# Tuning a nanobody against a bacterial Smr domain

The target is a bacterial Smr domain-containing protein, possibly just one domain of it.

Target sequence: MRRNEHQSKRIKVQDEIRLRQLTVDEALFRLEQYLHDAFMAGLIQVIVIHGKGTGTLRRAIQKVLAEHPLVKSFRLGEYGEGGAGVTIVQLADK

Starting nanobody: QVQLQESGGGLVQPGGSLRLSCAASGTAVSKSALGWYRQAPGKERELVASILFLGTTSYAESVEGRFTISRDNVKNTLYLQMNSLKPEDTAMYYCRDEFSGSWGQGTQVTVSS

The predicted pose of the binder on its target:
Amino acid sequence: MRRNEHQSKRIKVQDEIRLRQLTVDEALFRLEQYLHDAFMAGLIQVIVIHGKGTGTLRRAIQKVLAEHPLVKSFRLGEYGEGGAGVTIVQLADK
Amino acid sequence: QVQLQESGGGLVQPGGSLRLSCAASGTAVSKSALGWYRQAPGKERELVASILFLGTTSYAESVEGRFTISRDNVKNTLYLQMNSLKPEDTAMYYCRDEFSGSWGQGTQVTVSS
């Protein structure tokens, strides 16, 4: 697609974060900062890209999402959304 | 309802240290995201340091290495340890509960010879 689609998105806080190929500690550090930034920017839904791998990173991420006050709900991606390599997150209302 | 009360400000010489406290009620500091902000005369309020729900901290470039944010879950209190203070750090300092948007009343820090 053309540059208008990418340039019309908010460059400062995007609605997805890529956490693939990071250690669990590095991923959780970035995830927490991202969730806060996304919430403050008023985003309602975000996509967390963690990959499939062994599932270690996915499980660590989902454990945090389950307890995080800014997360209303989450689910694995469906076909066409990235499948089991992504988690779709609904953020709490401000 | 969230209430925040800062204390620990004062007059200090350049190079000195202060520890600010923010006593919280109506929220647990362990279950929220909290920040310290400051406002110098004629300037806009700026974020100085934050500590998020899982304990991730961040700092404004101007204070990194000199200031440390922390919290005490037992006393339900947020802290800002300020070392190597400079005249440019002179400001009213506020704590904020980022989830509720509540502010404290502020505590004055003045760094002067």

The site combines helical target residues, including F29, E32, Q33, H36, V64 and E67, with the loop H68, P69 and L70. The nanobody meets it through CDR2 (L52, F53, L54, T56) and CDR3 (E98, F99). Numbering is sequential along each chain.

All structures and effects here are computed, not measured. Each step mutates the reference, the best design so far, and is compared with it.

## L52F

Is L52F likely to harm binding? Yes, it is predicted to. In the reference, binder L52 rests against target E32, Q33 and H36. With phenylalanine, no reliable pose emerges, perhaps because the ring is too bulky.

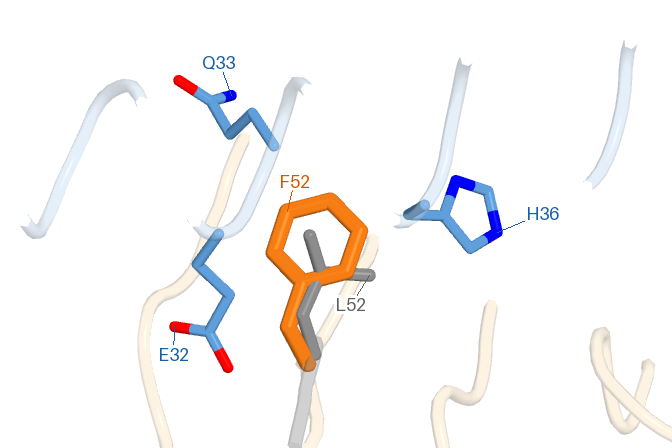
L52F beside target E32, Q33 and H36, with the old side chain gray, the new orange and target residues blue. Here and below, any dashes link polar atoms that lie close in one sampled model; the text follows the consensus of the predictions, so the two can differ.

## L52S

How does L52S change binding? It sharply erodes predicted binding. The complex is again uncertain, and small, polar serine probably cannot cover the surface that leucine does.

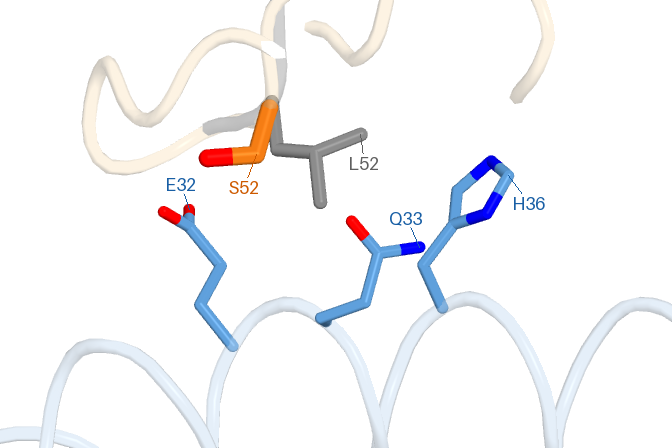
L52S near target E32, Q33 and H36.

## F53Y

Does F53Y enhance affinity, reduce it or leave it alone? It enhances predicted affinity and becomes the reference. Binder F53 lies against target E67, H68 and P69. In a shifted pose, tyrosine trades E67 for H36 and L70, keeping the backbone hydrogen bond to E32. A ring with a polar tip plausibly suits this partly polar patch.

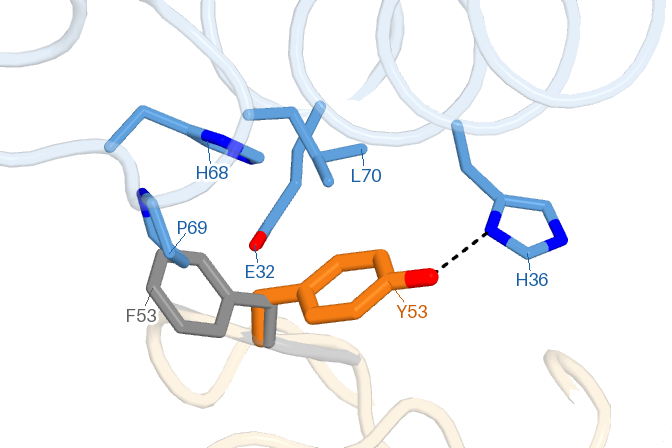
F53Y with target E32, H36, H68, P69 and L70.

## L54R

Does L54R raise, lower or preserve binding? It lowers predicted binding greatly. Binder L54 touches target E32 and H68, with a backbone hydrogen bond to E32. Arginine might seem a natural partner for that glutamate, yet no dependable pose forms, and the contacts do not say why.

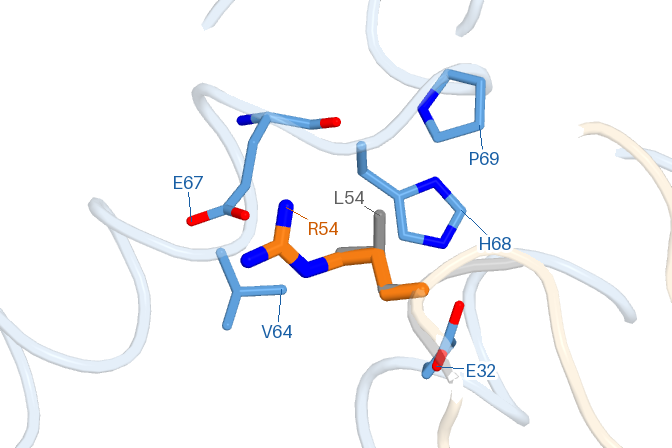
L54R near target E32, V64 and H68.

## T56F/F99Y

Is T56F/F99Y likely to hurt? No, it is predicted to help, and both mutations carry forward. Binder T56 touches target F29 and hydrogen-bonds to E32; phenylalanine gives up that bond but lies against L28, F29 and E32. As the pose shifts, binder 99 moves from target F39 to P69 and L70. Broader nonpolar contact may explain the gain, though neither mutation can be credited alone.

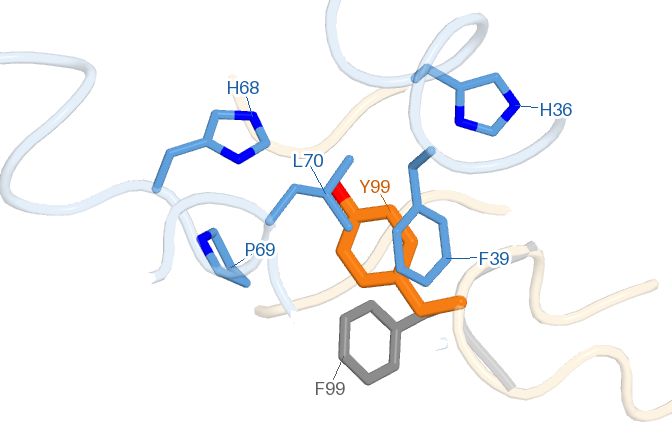
F99Y with target F39, P69 and L70.

## L52H/Y53T

What does L52H/Y53T do to binding? Predicted binding falls steeply, leaving no trustworthy pose. Histidine puts a polar ring in leucine's place, while threonine removes the ring that covers target H68 and P69. Either could be responsible.

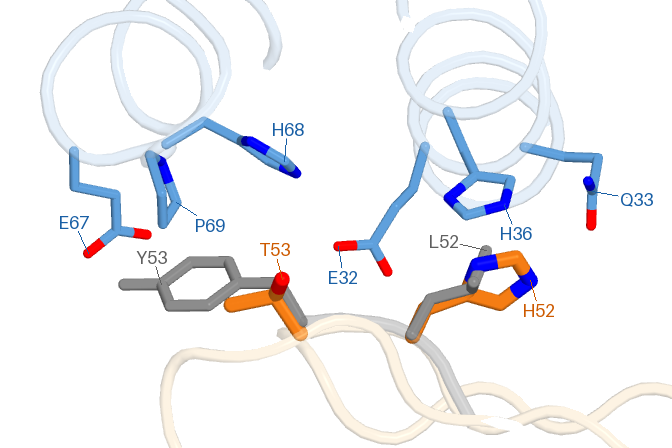
L52H/Y53T near target E32, H36, H68 and P69.

## L54V/G55F

How would you classify L54V/G55F? As strongly affinity-reducing in the prediction, with the placement unresolved. Valine shortens a side chain that now reaches target V64. Binder G55 only grazes E32, but phenylalanine there may crowd or strain the loop.

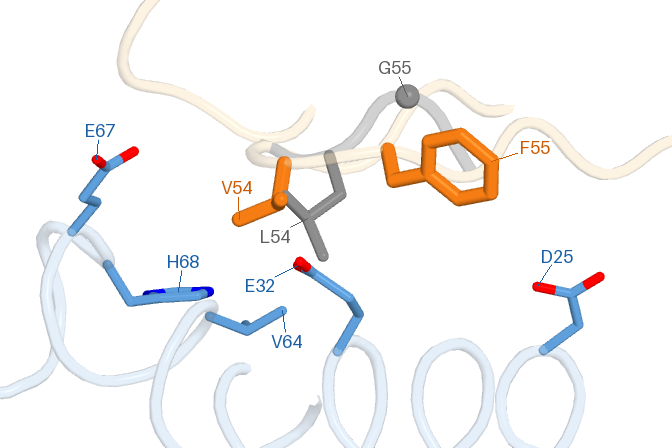
L54V/G55F near target E32 and V64.

## L52D/Y53L

Does binding rise, fall or hold with L52D/Y53L? It is predicted to fall a long way, and no convincing complex forms. Aspartate brings negative charge near target E32, a possible repulsion, and leucine lacks tyrosine's flat face for P69.

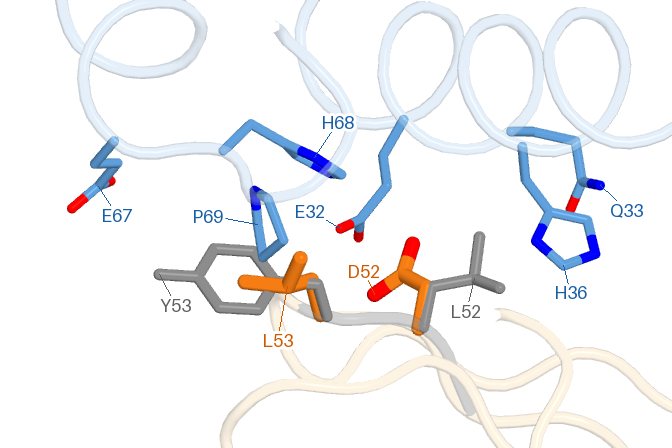
L52D/Y53L near target E32, H36, H68 and P69.

## L52H/Y99K

Should we expect harm from L52H/Y99K? Yes, severe harm to modelled binding. The pose is uncertain, but both mutations put polar groups at packing positions, and charged lysine seems a poor match for target P69 and L70.

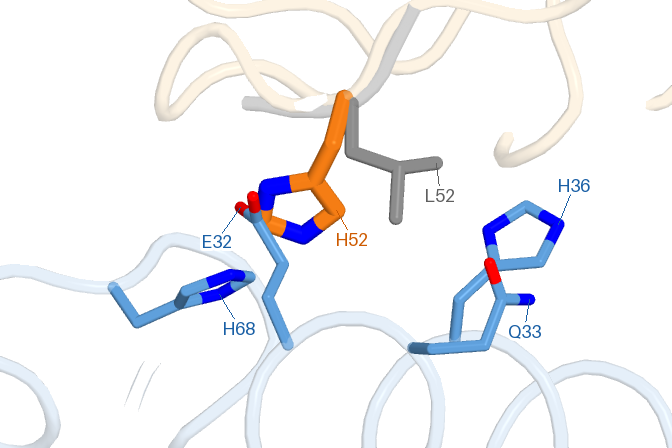
L52H near target E32, Q33 and H36.

## L52I/L54I

How does L52I/L54I affect binding? It badly erodes computed binding and yields no credible pose. Isoleucine matches leucine in size and greasiness but branches nearer the backbone, so shape may matter at one or both positions flanking target E32.

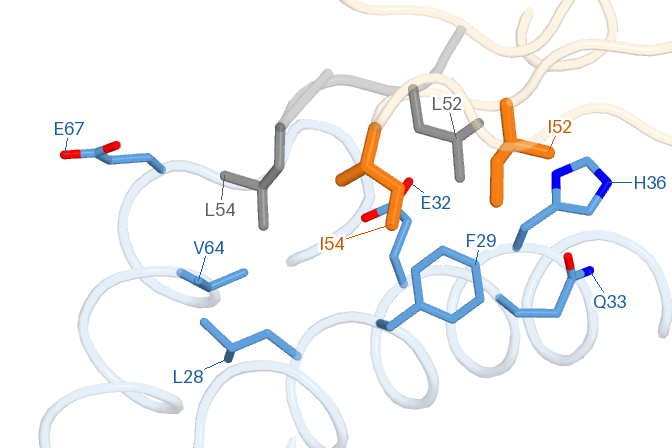
L52I/L54I near target E32, Q33, H36 and V64.

## G55R/Y99L

Is G55R/Y99L enhancing, reducing or neutral? It strongly reduces predicted affinity. The pose shifts: binder R55 gains a backbone hydrogen bond to target E32, and L99 meets F39 instead of P69 and L70. Binder Y53 picks up H36 and L70, but L52 and E98 lose their packing on H36. The new contacts apparently do not repay the losses.

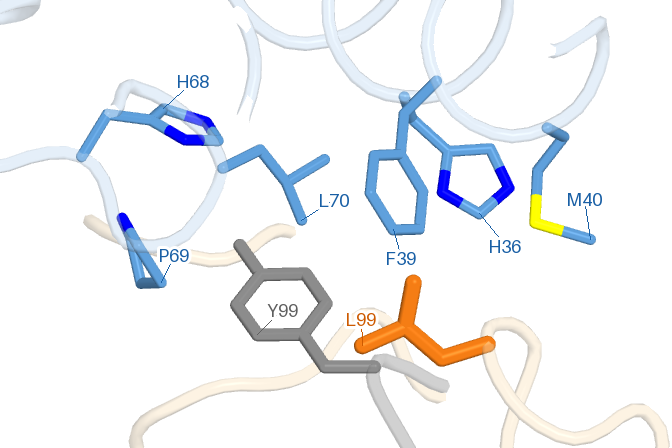
Y99L with target F39, P69 and L70.

## K31V/Y99Q

Which way does K31V/Y99Q move binding? Far down, by prediction. In CDR1, valine settles against target P69, which lysine only brushes. The pose shifts, with binder Q99 leaving P69 and L70 for F39 and Y53 gaining H36 and L70. Losing the ring at 99 may be costly, but this pair cannot isolate that.

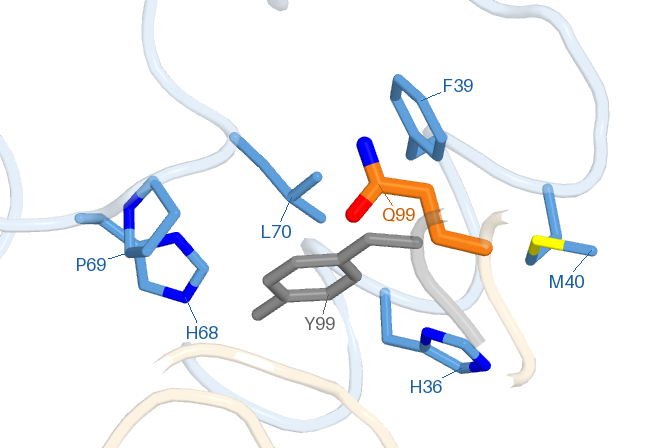
Y99Q with target F39, P69 and L70.

## Y53R/Y99V

Is Y53R/Y99V likely to be detrimental? Yes, the predicted loss is large and the pose unresolved. Both rings that rest on the target loop around P69 disappear, and flexible arginine and short valine probably cannot replace them.

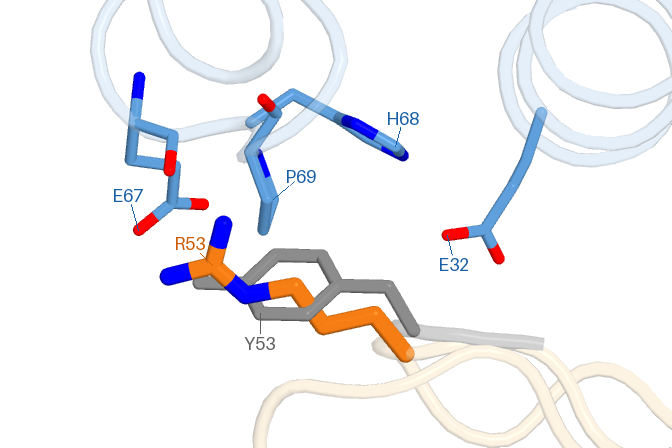
Y53R near target E32, H68 and P69.

## L52N/L54R

What happens to binding with L52N/L54R? It weakens greatly in the model, with no reliable placement. Both leucines beside target E32 give way to polar side chains, and the earlier single mutations make either position a suspect.

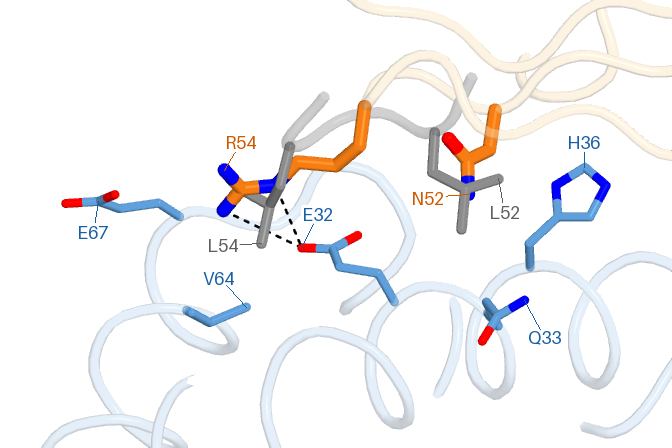
L52N/L54R near target E32, H36 and V64.

## Y53S

Which category fits Y53S? Strongly affinity-reducing, as predicted, with no settled pose. Serine keeps a hydroxyl but lacks tyrosine's ring and reach, suggesting that covering target H68 and P69 matters.

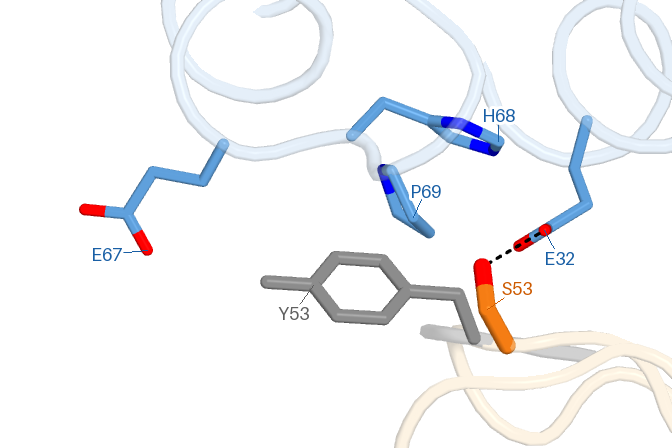
Y53S near target E32, H68 and P69.

## L54R/E98D

Does L54R/E98D raise, lower or preserve binding? It raises predicted binding, and the pair joins the reference. Binder R54 keeps leucine's backbone hydrogen bond to target E32 and its contacts with E32 and V64. Where E98 simply touches target H36, the shorter D98 also hydrogen-bonds to it and meets M40. Binder F56 loses L28.

L54R alone fares badly on an earlier reference, so its effect seems to depend on context. The new bond is a plausible source of the gain, but E98D is never tested alone.

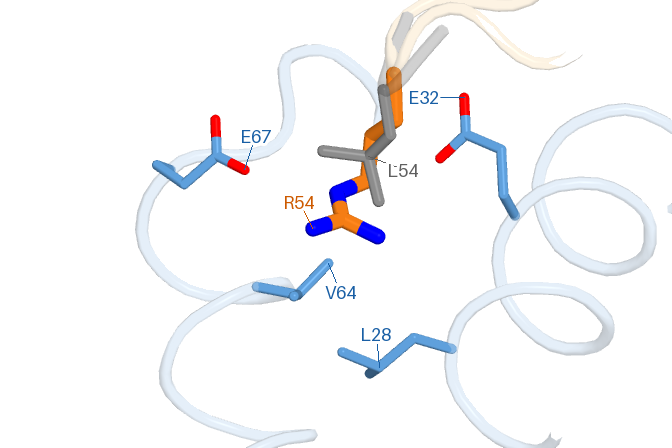
L54R with target E32, V64 and E67.

## L52H/D98V

Is L52H/D98V likely to damage binding? Yes, heavily, in the prediction. Binder H52 gains a hydrogen bond to target E32 but loses Q33, and V98 abandons H36 to lie against F39 and M40. The pose shifts, bringing binder L47 and S50 onto M40 and bonding S50 to H36. Binder Y53 loses H68 and its hydrogen bonds to E32 and the E67 backbone, which may outweigh those gains.

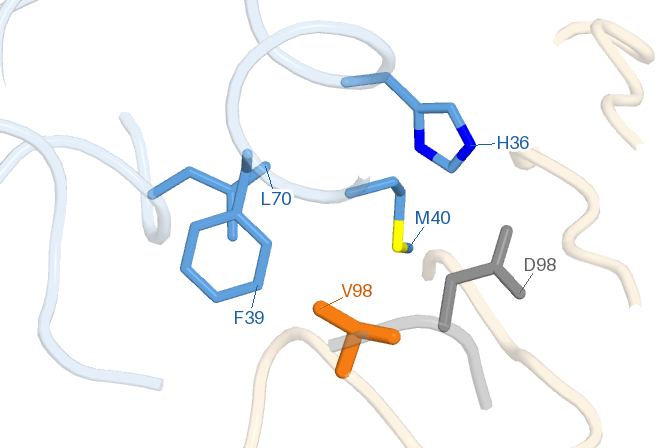
D98V with target H36, F39 and M40.

## R54E/F56E

How does R54E/F56E alter binding? It sharply erodes predicted binding, and no firm pose remains. Two new negative charges probably repel target E32, and the ring against target F29 is gone.

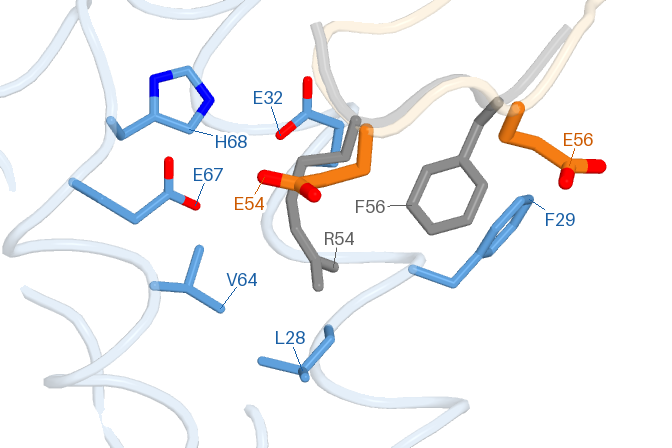
R54E/F56E near target F29, E32 and V64.

## What this target wants

The best design carries F53Y/L54R/T56F/E98D/F99Y. Its interface is confidently modelled, and its predicted binding is far better than the start's.

Final nanobody: QVQLQESGGGLVQPGGSLRLSCAASGTAVSKSALGWYRQAPGKERELVASILYRGFTSYAESVEGRFTISRDNVKNTLYLQMNSLKPEDTAMYYCRDDYSGSWGQGTQVTVSS

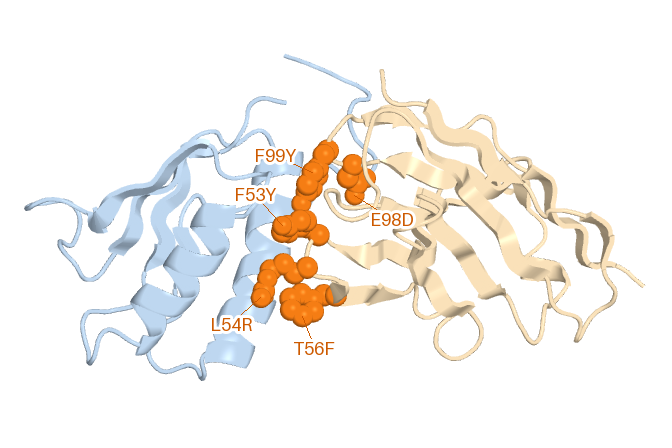
The whole final complex, with the target pale blue, the binder pale orange and mutated side chains as orange spheres.

The predictions favor a CDR2 fitted around target E32. Binder 52 does best as leucine, against E32, Q33 and H36. Tyrosine at 53 covers H68 and P69 and hydrogen-bonds to the E67 backbone, while the backbones of 53 and 54 bond to E32. Position 54 reaches V64 with leucine or, in the right context, arginine. Glycine stays at 55, and phenylalanine at 56 meets F29.

In CDR3, they favor aspartate at 98, bonding to target H36 and touching M40, and tyrosine at 99 against P69 and L70.

They disfavor replacing L52, removing the rings at 53 or 99, enlarging G55 and adding acids near target E32, though much of that evidence comes from paired mutations.